The starting design is a 64-residue minibinder that lays its second strand alongside a strand of its target, a virion structural protein from Derbicusvirus. Its second helix rests against neighboring target helices and loops, and the beginning of its first helix adds a smaller patch.

Target sequence: MLRSVYLEDQLMAHGAQGHQVDDFLKKARIIYRKNKRKQSAATHVNCEWQWDVKIGHGKNTIAYRLLDIDVLLRGTTIVMSHDTTFDSFDAIQLVIRNTTLRDIDQLNIYPPRYDAKRKQYYVRVSAKPNSFVYKSGARLYLRFSK

Starting binder sequence: MSENLYRIAQALEEAIREAEESGDDGLLDIEVPLPDGTVFVLRNVTVEELKEKRRVIQSYLRSQ

This is the structural model for those sequences.
Amino acid sequence: MLRSVYLEDQLMAHGAQGHQVDDFLKKARIIYRKNKRKQSAATHVNCEWQWDVKIGHGKNTIAYRLLDIDVLLRGTTIVMSHDTTFDSFDAIQLVIRNTTLRDIDQLNIYPPRYDAKRKQYYVRVSAKPNSFVYKSGARLYLRFSK
Amino acid sequence: MSENLYRIAQALEEAIREAEESGDDGLLDIEVPLPDGTVFVLRNVTVEELKEKRRVIQSYLRSQ
């Protein structure tokens, strides 16, 4: 079953009510998920990208944009508390507590690494391959007080 | 957890309102101290990027 806060919000934005959401989700499957690379190659098809994924069953379908992790994390740095060190923090809890990303089961959250150019640690976050919530990926930059 | 989320949402709303009232379409910087001692920092973001972040967080809060 496809279930997330974001998908439920998209269904309601398309006119679904209460139990209509539940009924839809029981039957729904991913019909089509656009690949980001193919989107950039299809400029002659349309002037603007309208949707990333289509889900549903039979004629009962909706299409919507996936949440772009790069956009959502753009500009974001988390300054860790004094008590937190590189060895002691929990990347999943960091994402849950300190970002707007909520559908954690739709994400890959990687171990922290160091960006030598920026002299900052980061946690890479990317959408799982067939996510029905997210697309793309980005680095969530961190600052430790040491 | 939800306390951090409310604080971020409040800060986003305030920043968007101020930018719209002033007509400022430039890049914005925001710092939001959170109850757990961390600081949520945004650098060089547009009002439209703030609005997208607000939309996602408000959608989540409505489902609570």

Binder Val39, Val41 and Arg43 pair through their backbones with target Val79, Thr77 and Gly75, while binder Glu49 and Arg62 form salt bridges with target Arg74 and Asp9. All structures and binding effects here are computed, not measured.

## Trial 1: position 42

Leu42, on the binder's pairing strand, rests against target Thr76. Which direction does binding move with p.Leu42His?

Sharply downward, the prediction says. The variant cannot be placed reliably, but a polar ring may be a poor substitute for leucine's hydrophobic bulk. The starting design stays.

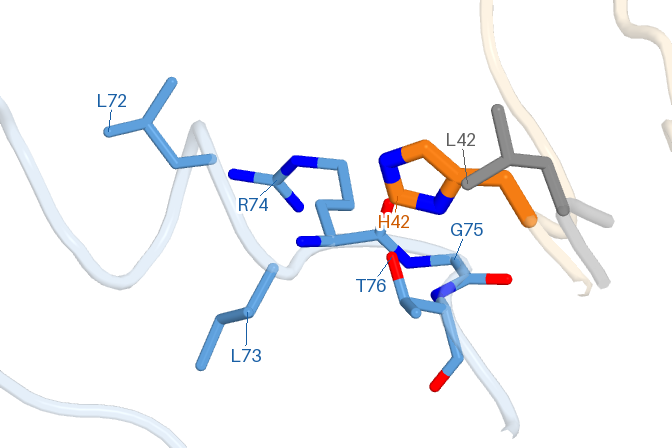
The p.Leu42His variant is laid onto the earlier pose near target Leu72 to Thr76, with the old side chain gray, the new one orange and target residues blue. These views use one predicted model apiece and draw its polar contacts as dashes; some don't hold up in repeat predictions, and the text doesn't count them.

## Trial 2: positions 34, 36, 37 and 42

Binder Leu34, Asp36 and Gly37 only graze the target around Ser81, Arg97 and Asn98, while Leu42 meets target Thr76. Is p.Leu34Phe + p.Asp36Glu + p.Gly37Asn + p.Leu42Lys worth making?

Probably not; binding is predicted to fall steeply. No dependable pose emerges. A charge at position 42 is a plausible cause, though the substitutions are not separated.

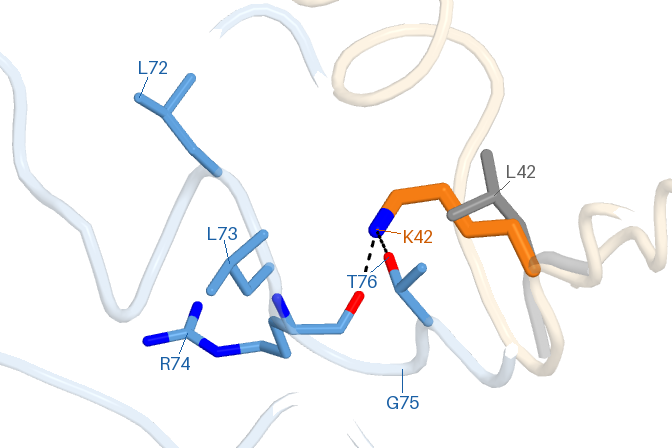
The p.Leu42Lys substitution is shown beside target Leu72 to Thr76.

## Trial 3: position 4

Asn4, in the binder's first helix, leans on target Arg97 and hydrogen-bonds to its backbone. In which direction does p.Asn4Asp push binding?

Far downward in the prediction, with the binder's placement uncertain. Aspartate has much the same shape but cannot donate a hydrogen bond, which may be what this site needs.

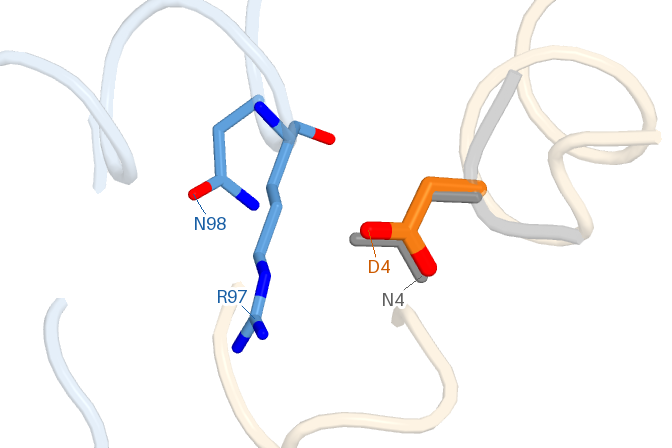
The p.Asn4Asp variant is overlaid on the earlier pose by target Arg97 and Asn98.

## Trial 4: positions 5, 42, 43 and 53

Binder Leu5, Leu42 and Arg43 meet target Arg102, Thr76 and Gly75 respectively, and binder Lys53 hydrogen-bonds to the target backbone at Val71, Leu72 and Arg74. How does p.Leu5Gln + p.Leu42His + p.Arg43Thr + p.Lys53Ile stack up against the starting design?

Behind it on predicted binding, without a trustworthy pose. Isoleucine cannot supply lysine's hydrogen bonds and His42 is already unfavorable alone, so either could contribute.

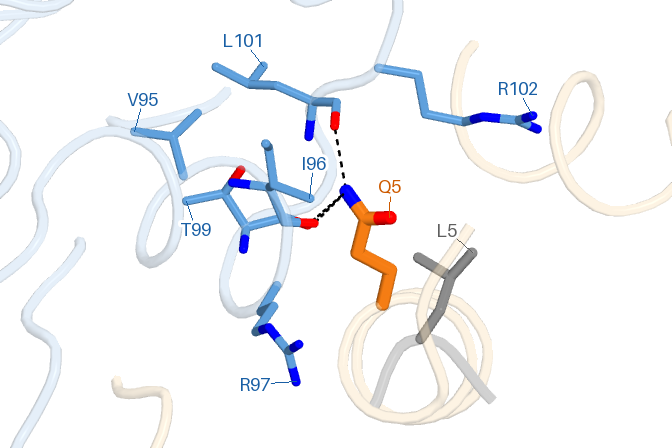
The p.Leu5Gln substitution appears among target Val95, Ile96, Arg97, Thr99, Leu101 and Arg102.

## Trial 5: position 42

Which way does binding move when p.Leu42Ala shortens the binder side chain lying against target Thr76?

A long way down, as computed. The pose is unresolved, but with both alanine and histidine faring badly, leucine's size and hydrophobicity probably matter together.

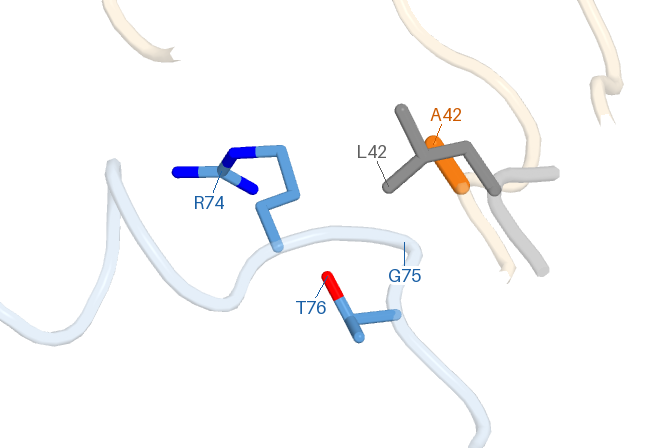
The p.Leu42Ala variant is superimposed on the earlier pose near target Arg74, Gly75 and Thr76.

## Trial 6: position 28

Leu28, in the binder's first strand, has no lasting contact with the target. Is p.Leu28Gln worthwhile?

Probably not; weaker binding is predicted, and no clear pose is found. Interface contacts do not explain this, although the leucine may support the binder's own fold.

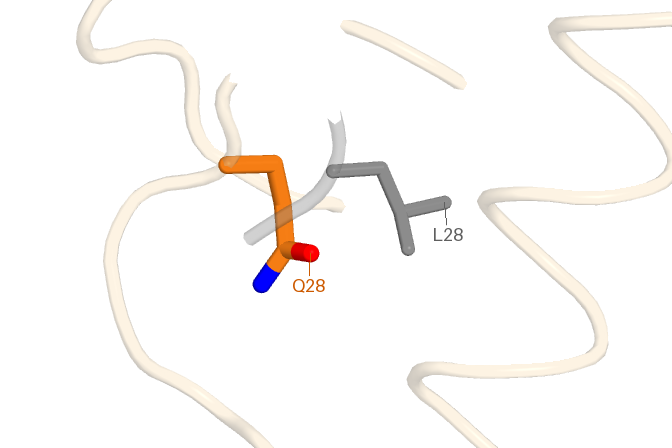
The p.Leu28Gln substitution is shown with no target residue near enough to draw.

## Trial 7: position 56

Val56, in the binder's second helix, nestles against target Leu67 and Leu72. Where does p.Val56Ile push binding?

Strongly downward, by prediction, leaving the pose in doubt. Both side chains are hydrophobic and branched, so the likely problem is too little room for an extra carbon.

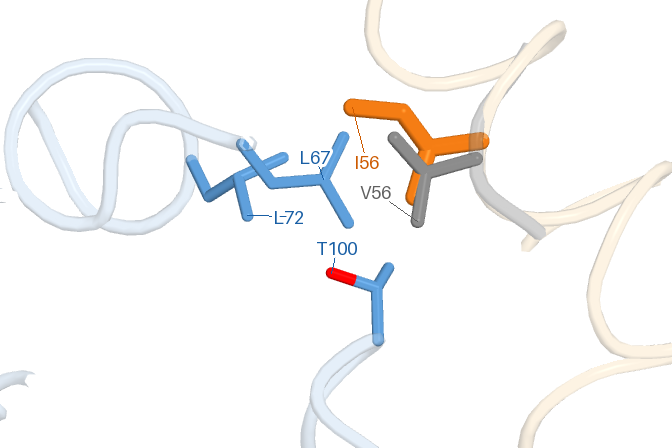
The p.Val56Ile substitution is drawn with target Leu67, Leu72 and Thr100.

## Trial 8: positions 36, 37, 42 and 43

Binder Asp36 and Gly37 skim the target near Ser81, Leu42 touches target Thr76, and Arg43 pairs with target Gly75. How does p.Asp36Asn + p.Gly37Val + p.Leu42Lys + p.Arg43Leu compare with the best design so far?

It is predicted to trail, so the starting design still stands. Losing Leu42 is again suspect, but with several substitutions and no reliable pose, the cause remains open.

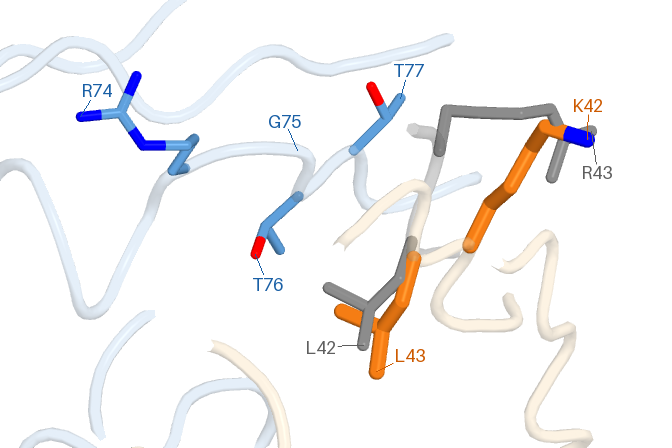
Substitutions p.Leu42Lys + p.Arg43Leu are laid onto the earlier pose beside target Arg74 to Thr77.

## Trial 9: position 39

Binder Val39 lies against target Val79 and pairs with its backbone. Which direction does binding take with p.Val39Arg?

Upward in the prediction, and the substitution is carried forward. Arg39 keeps those contacts, presumably using its long hydrocarbon stem in place of valine. Yet it approaches the like charge of target Arg143, and binder Asn4 and Thr38 lose hydrogen bonds to the target, so the contacts leave the gain unexplained.

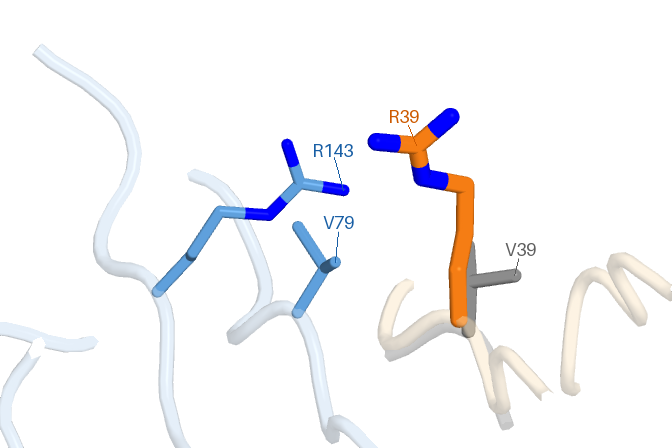
The p.Val39Arg substitution is shown with target Val79 and Arg143.

## Trial 10: position 62

Arg62, near the end of the binder's second helix, forms a salt bridge with target Asp9. Is p.Arg62Lys worth it?

Probably not; binding is expected to drop. Lys62 keeps the charge but makes no stable target contact, suggesting that the bridge needs arginine's reach and broad charged tip.

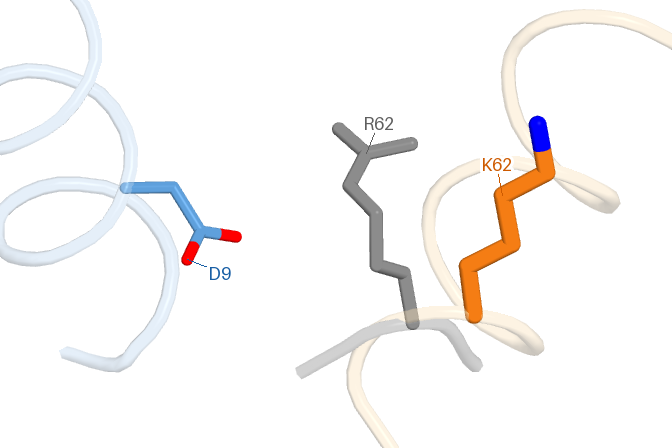
The p.Arg62Lys substitution appears with target Asp9.

## Trial 11: position 59

In the best design so far, Ser59 on the second helix only brushes target Asp9. In which direction does p.Ser59Ile push binding?

Steeply upward, as modelled, and Ile59 is kept. It settles against target Tyr6 and Asp9, probably burying surface that serine leaves exposed. Elsewhere, binder Glu52 meets target Val71 and binder Tyr60 hydrogen-bonds to target Asp103, while binder Asp36 loses a salt bridge with target Arg97.

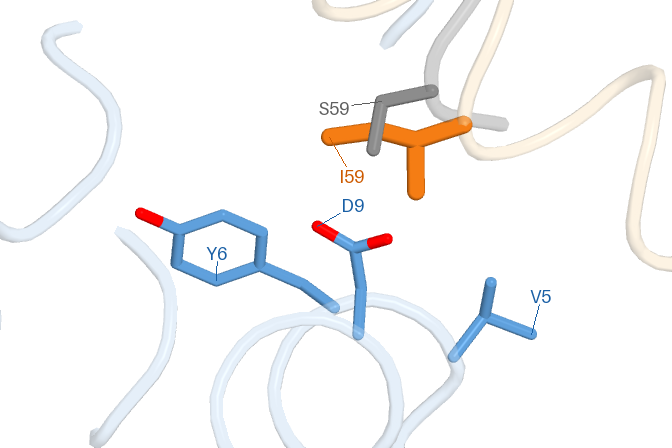
The p.Ser59Ile substitution is drawn beside target Val5, Tyr6 and Asp9.

## Trial 12: positions 2, 34, 42 and 49

On the binder, Ser2 has no regular target partner, Leu34 grazes target Asn98, Leu42 touches target Thr76, and Glu49 bridges to target Arg74. How does p.Ser2Glu + p.Leu34Val + p.Leu42Phe + p.Glu49Gln stack up against the best design so far?

Far behind on predicted binding. Glu2 gains a salt bridge with target Arg102, but Gln49 loses the one with target Arg74. Phe42 stays on target Thr76 while binder Phe40 shifts off it, so crowding along the strand may contribute, though no substitution is isolated.

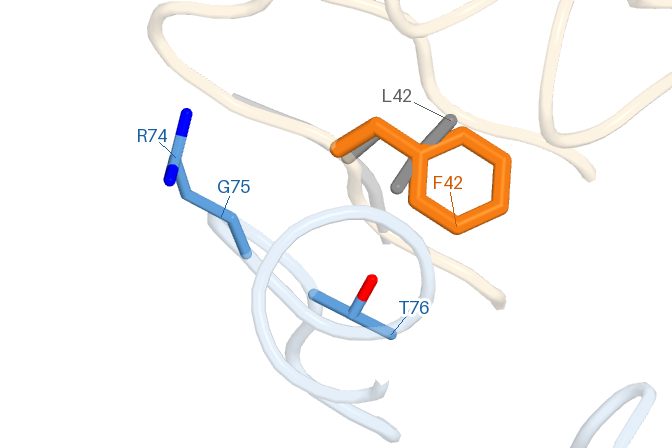
The p.Leu42Phe substitution is shown near target Arg74, Gly75 and Thr76.

## Trial 13: position 63

Binder Ser63 sits against target Val5 at the tip of the second helix. Which way does binding move with p.Ser63Gly?

Nowhere; the prediction stays about flat, and Ser63 remains. Gly63 scarcely reaches target Val5, while binder Ser2 gains a hydrogen bond to the backbone of target Arg97. The contact at the tip seems to matter little.

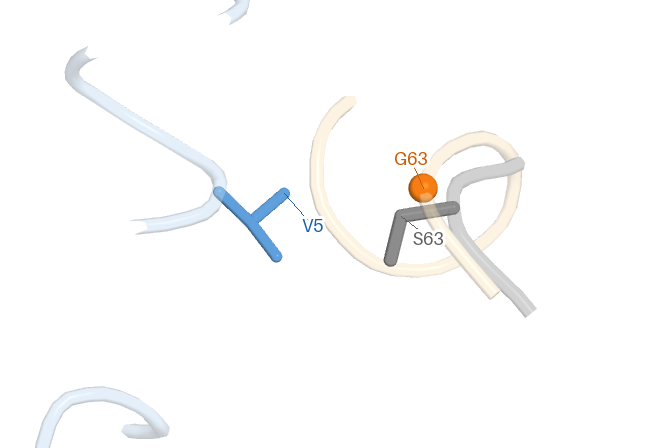
The p.Ser63Gly substitution appears beside target Val5.

## Trial 14: position 59

Binder Ile59 rests on target Tyr6 and Asp9. Is p.Ile59Tyr worth making?

Probably not; a large loss of binding is predicted. Tyr59 touches the same residues, so the contacts alone give no explanation. With isoleucine ahead of both serine and tyrosine, the site appears to prefer a medium-sized aliphatic group.

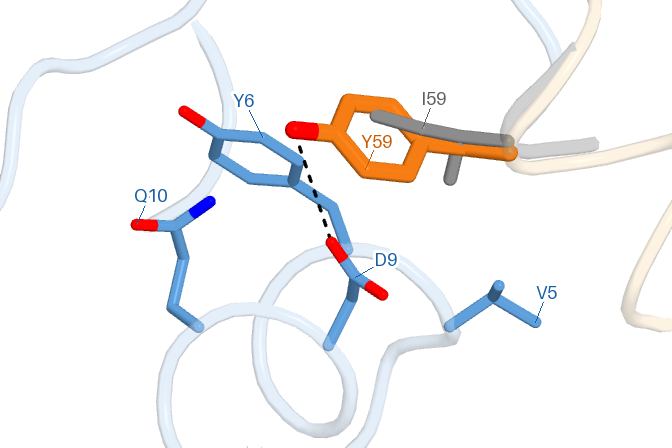
The p.Ile59Tyr substitution is drawn with target Val5, Tyr6, Asp9 and Gln10.

## Trial 15: positions 4, 40, 49 and 53

On the binder, Asn4 now hydrogen-bonds to target Asn98, Phe40 covers target Thr76 and Ile78, Glu49 bridges to target Arg74, and Lys53 holds the nearby target backbone. Where does p.Asn4Lys + p.Phe40Val + p.Glu49Ala + p.Lys53Arg push binding?

Hardly anywhere, by prediction, and the set is not adopted. Lys4 adds a hydrogen bond to the backbone of target Arg97. Arg53 keeps the backbone bonds, adds a bond to target Thr76 and leans on target Leu72 and Leu73. However, Ala49 forfeits the salt bridge and Val40 leaves target Thr76, so gains and losses may cancel.

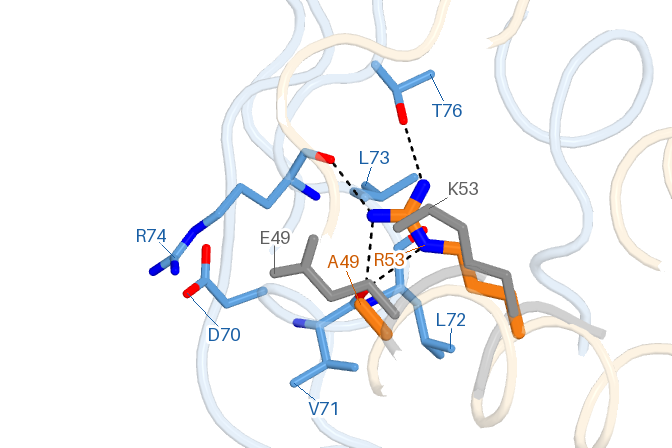
Substitutions p.Lys53Arg + p.Glu49Ala are shown with target Asp70 to Arg74 and Thr76.

## Trial 16: position 55

Arg55, on the binder's second helix, makes only glancing contact with target Leu67. How does p.Arg55Asp compare with the best design so far?

Roughly level in computed binding, so Arg55 stays. Asp55 has no consistent target partner, and binder Lys53 loses its hydrogen bond to target Leu72. Tolerance of a charge reversal suggests a peripheral position.

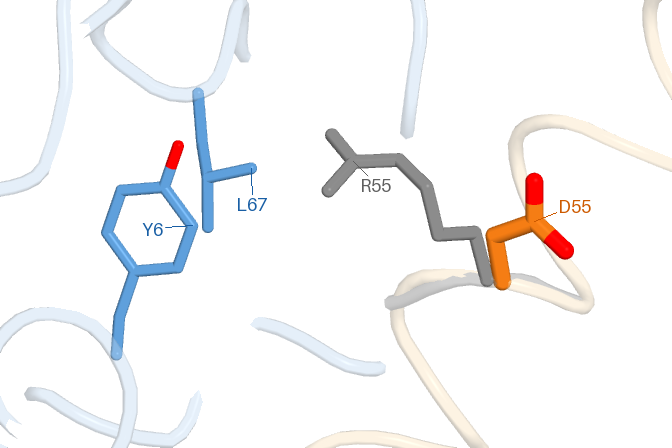
The p.Arg55Asp substitution appears with target Tyr6 and Leu67.

## Trial 17: positions 4, 5, 43 and 57

On the binder, Asn4 bonds to target Asn98, Leu5 lies against target Thr99 and Arg102, Arg43 pairs with target Gly75, and Ile57 touches target Thr100. Which direction does binding move with p.Asn4Lys + p.Leu5Gln + p.Arg43Asp + p.Ile57Ala?

Upward, according to the prediction, and all four are carried forward. Gln5 hydrogen-bonds to the target backbone at Ile96, Arg97 and Thr99 and touches target Thr100, while the other three keep their partners. Binder Ile8 moves from target Asn98 to Thr100, and binder Tyr60 gains a hydrogen bond to target Tyr134. Glutamine's amide plausibly satisfies exposed backbone groups, but the credit belongs to the whole set.

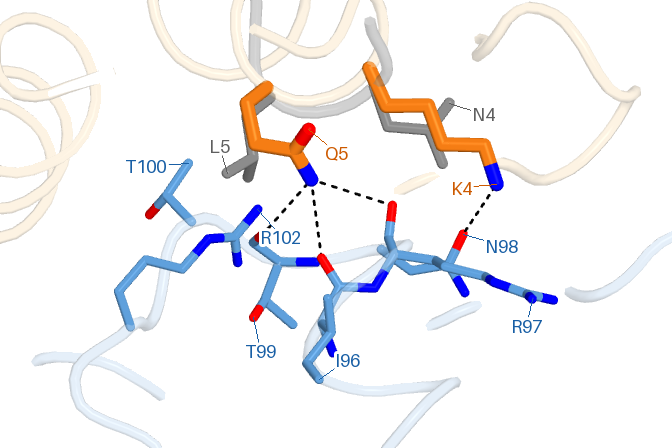
Substitutions p.Leu5Gln + p.Asn4Lys are drawn with target Ile96 to Thr100 and Arg102.

## Trial 18: position 60

Binder Tyr60 sits among target Val5, Leu67, Arg102 and Asp103, hydrogen-bonding to target Asp103 and Tyr134. Is p.Tyr60Arg worthwhile?

Not for binding; little change is expected, and Tyr60 stays. Arg60 bonds to the target backbone at Ile96, Thr99 and Leu101, but nears the positive target Arg102, and binder Gln5 loses its bond to target Ile96. Repulsion and lost contacts may offset the new bonds.

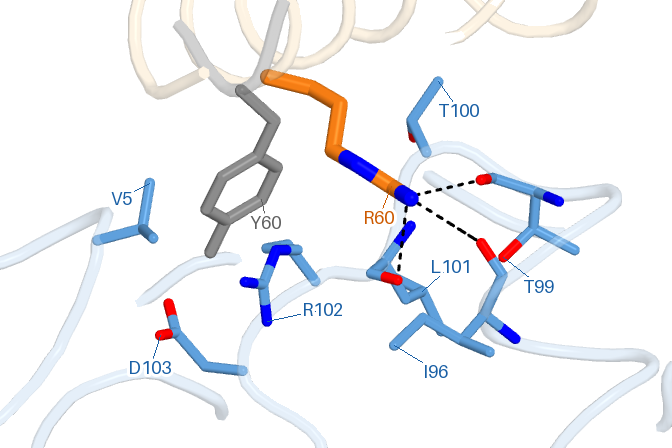
The p.Tyr60Arg substitution is shown among target Val5, Ile96 and Thr99 to Asp103.

## Trial 19: position 40

Phe40, on the binder's pairing strand, covers target Thr76 and Ile78. In which direction does p.Phe40His push binding?

Neither way; predicted binding stays about put, and Phe40 remains. His40 keeps those contacts, reaches target Thr99 and hydrogen-bonds to the backbone of target Asn98. That bond may just repay the cost of burying a more polar ring.

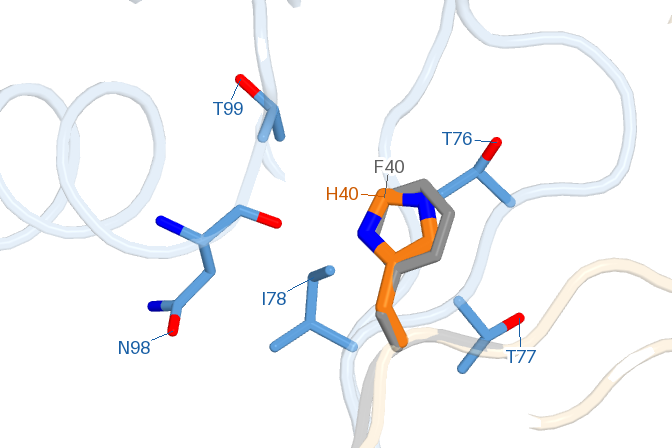
The p.Phe40His substitution appears with target Thr76, Thr77, Ile78, Asn98 and Thr99.

## What does this target want from a binder?

The best design overall carries p.Asn4Lys + p.Leu5Gln + p.Val39Arg + p.Arg43Asp + p.Ile57Ala + p.Ser59Ile. It is predicted to bind far better than the starting design, with a confidently modelled interface.

Final binder sequence: MSEKQYRIAQALEEAIREAEESGDDGLLDIEVPLPDGTRFVLDNVTVEELKEKRRVAQIYLRSQ

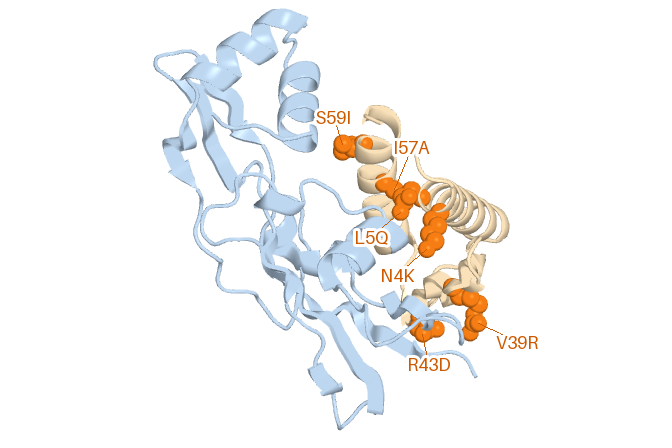
The whole final complex shows the target in pale blue and the binder in pale orange, with side chains that differ from the start as orange spheres.

The predictions favor a binder strand that pairs through positions 39, 41 and 43 with target Val79, Thr77 and Gly75. Along it, they prefer arginine to valine at 39, accept phenylalanine or histidine at 40, and favor leucine at 42, where every variant carrying a replacement falls behind.

On the binder's second helix, they favor closely fitted aliphatic groups: valine at 56 against target Leu67 and Leu72, and isoleucine at 59 against target Tyr6 and Asp9. Around these belong a long hydrogen-bond donor at 53, tyrosine or arginine at 60, and arginine at 62 to reach target Asp9. On the first helix, donors at 4 and 5 appear to suit target Ile96 to Thr99, although Lys4 and Gln5 are tested only in combinations.

Binder positions 55 and 63 look tolerant. The predictions discourage aspartate at 4, glutamine at 28, isoleucine at 56, tyrosine at 59 and lysine at 62, so even a conservative substitution can be costly where fit, reach or hydrogen-bond donation seems to matter.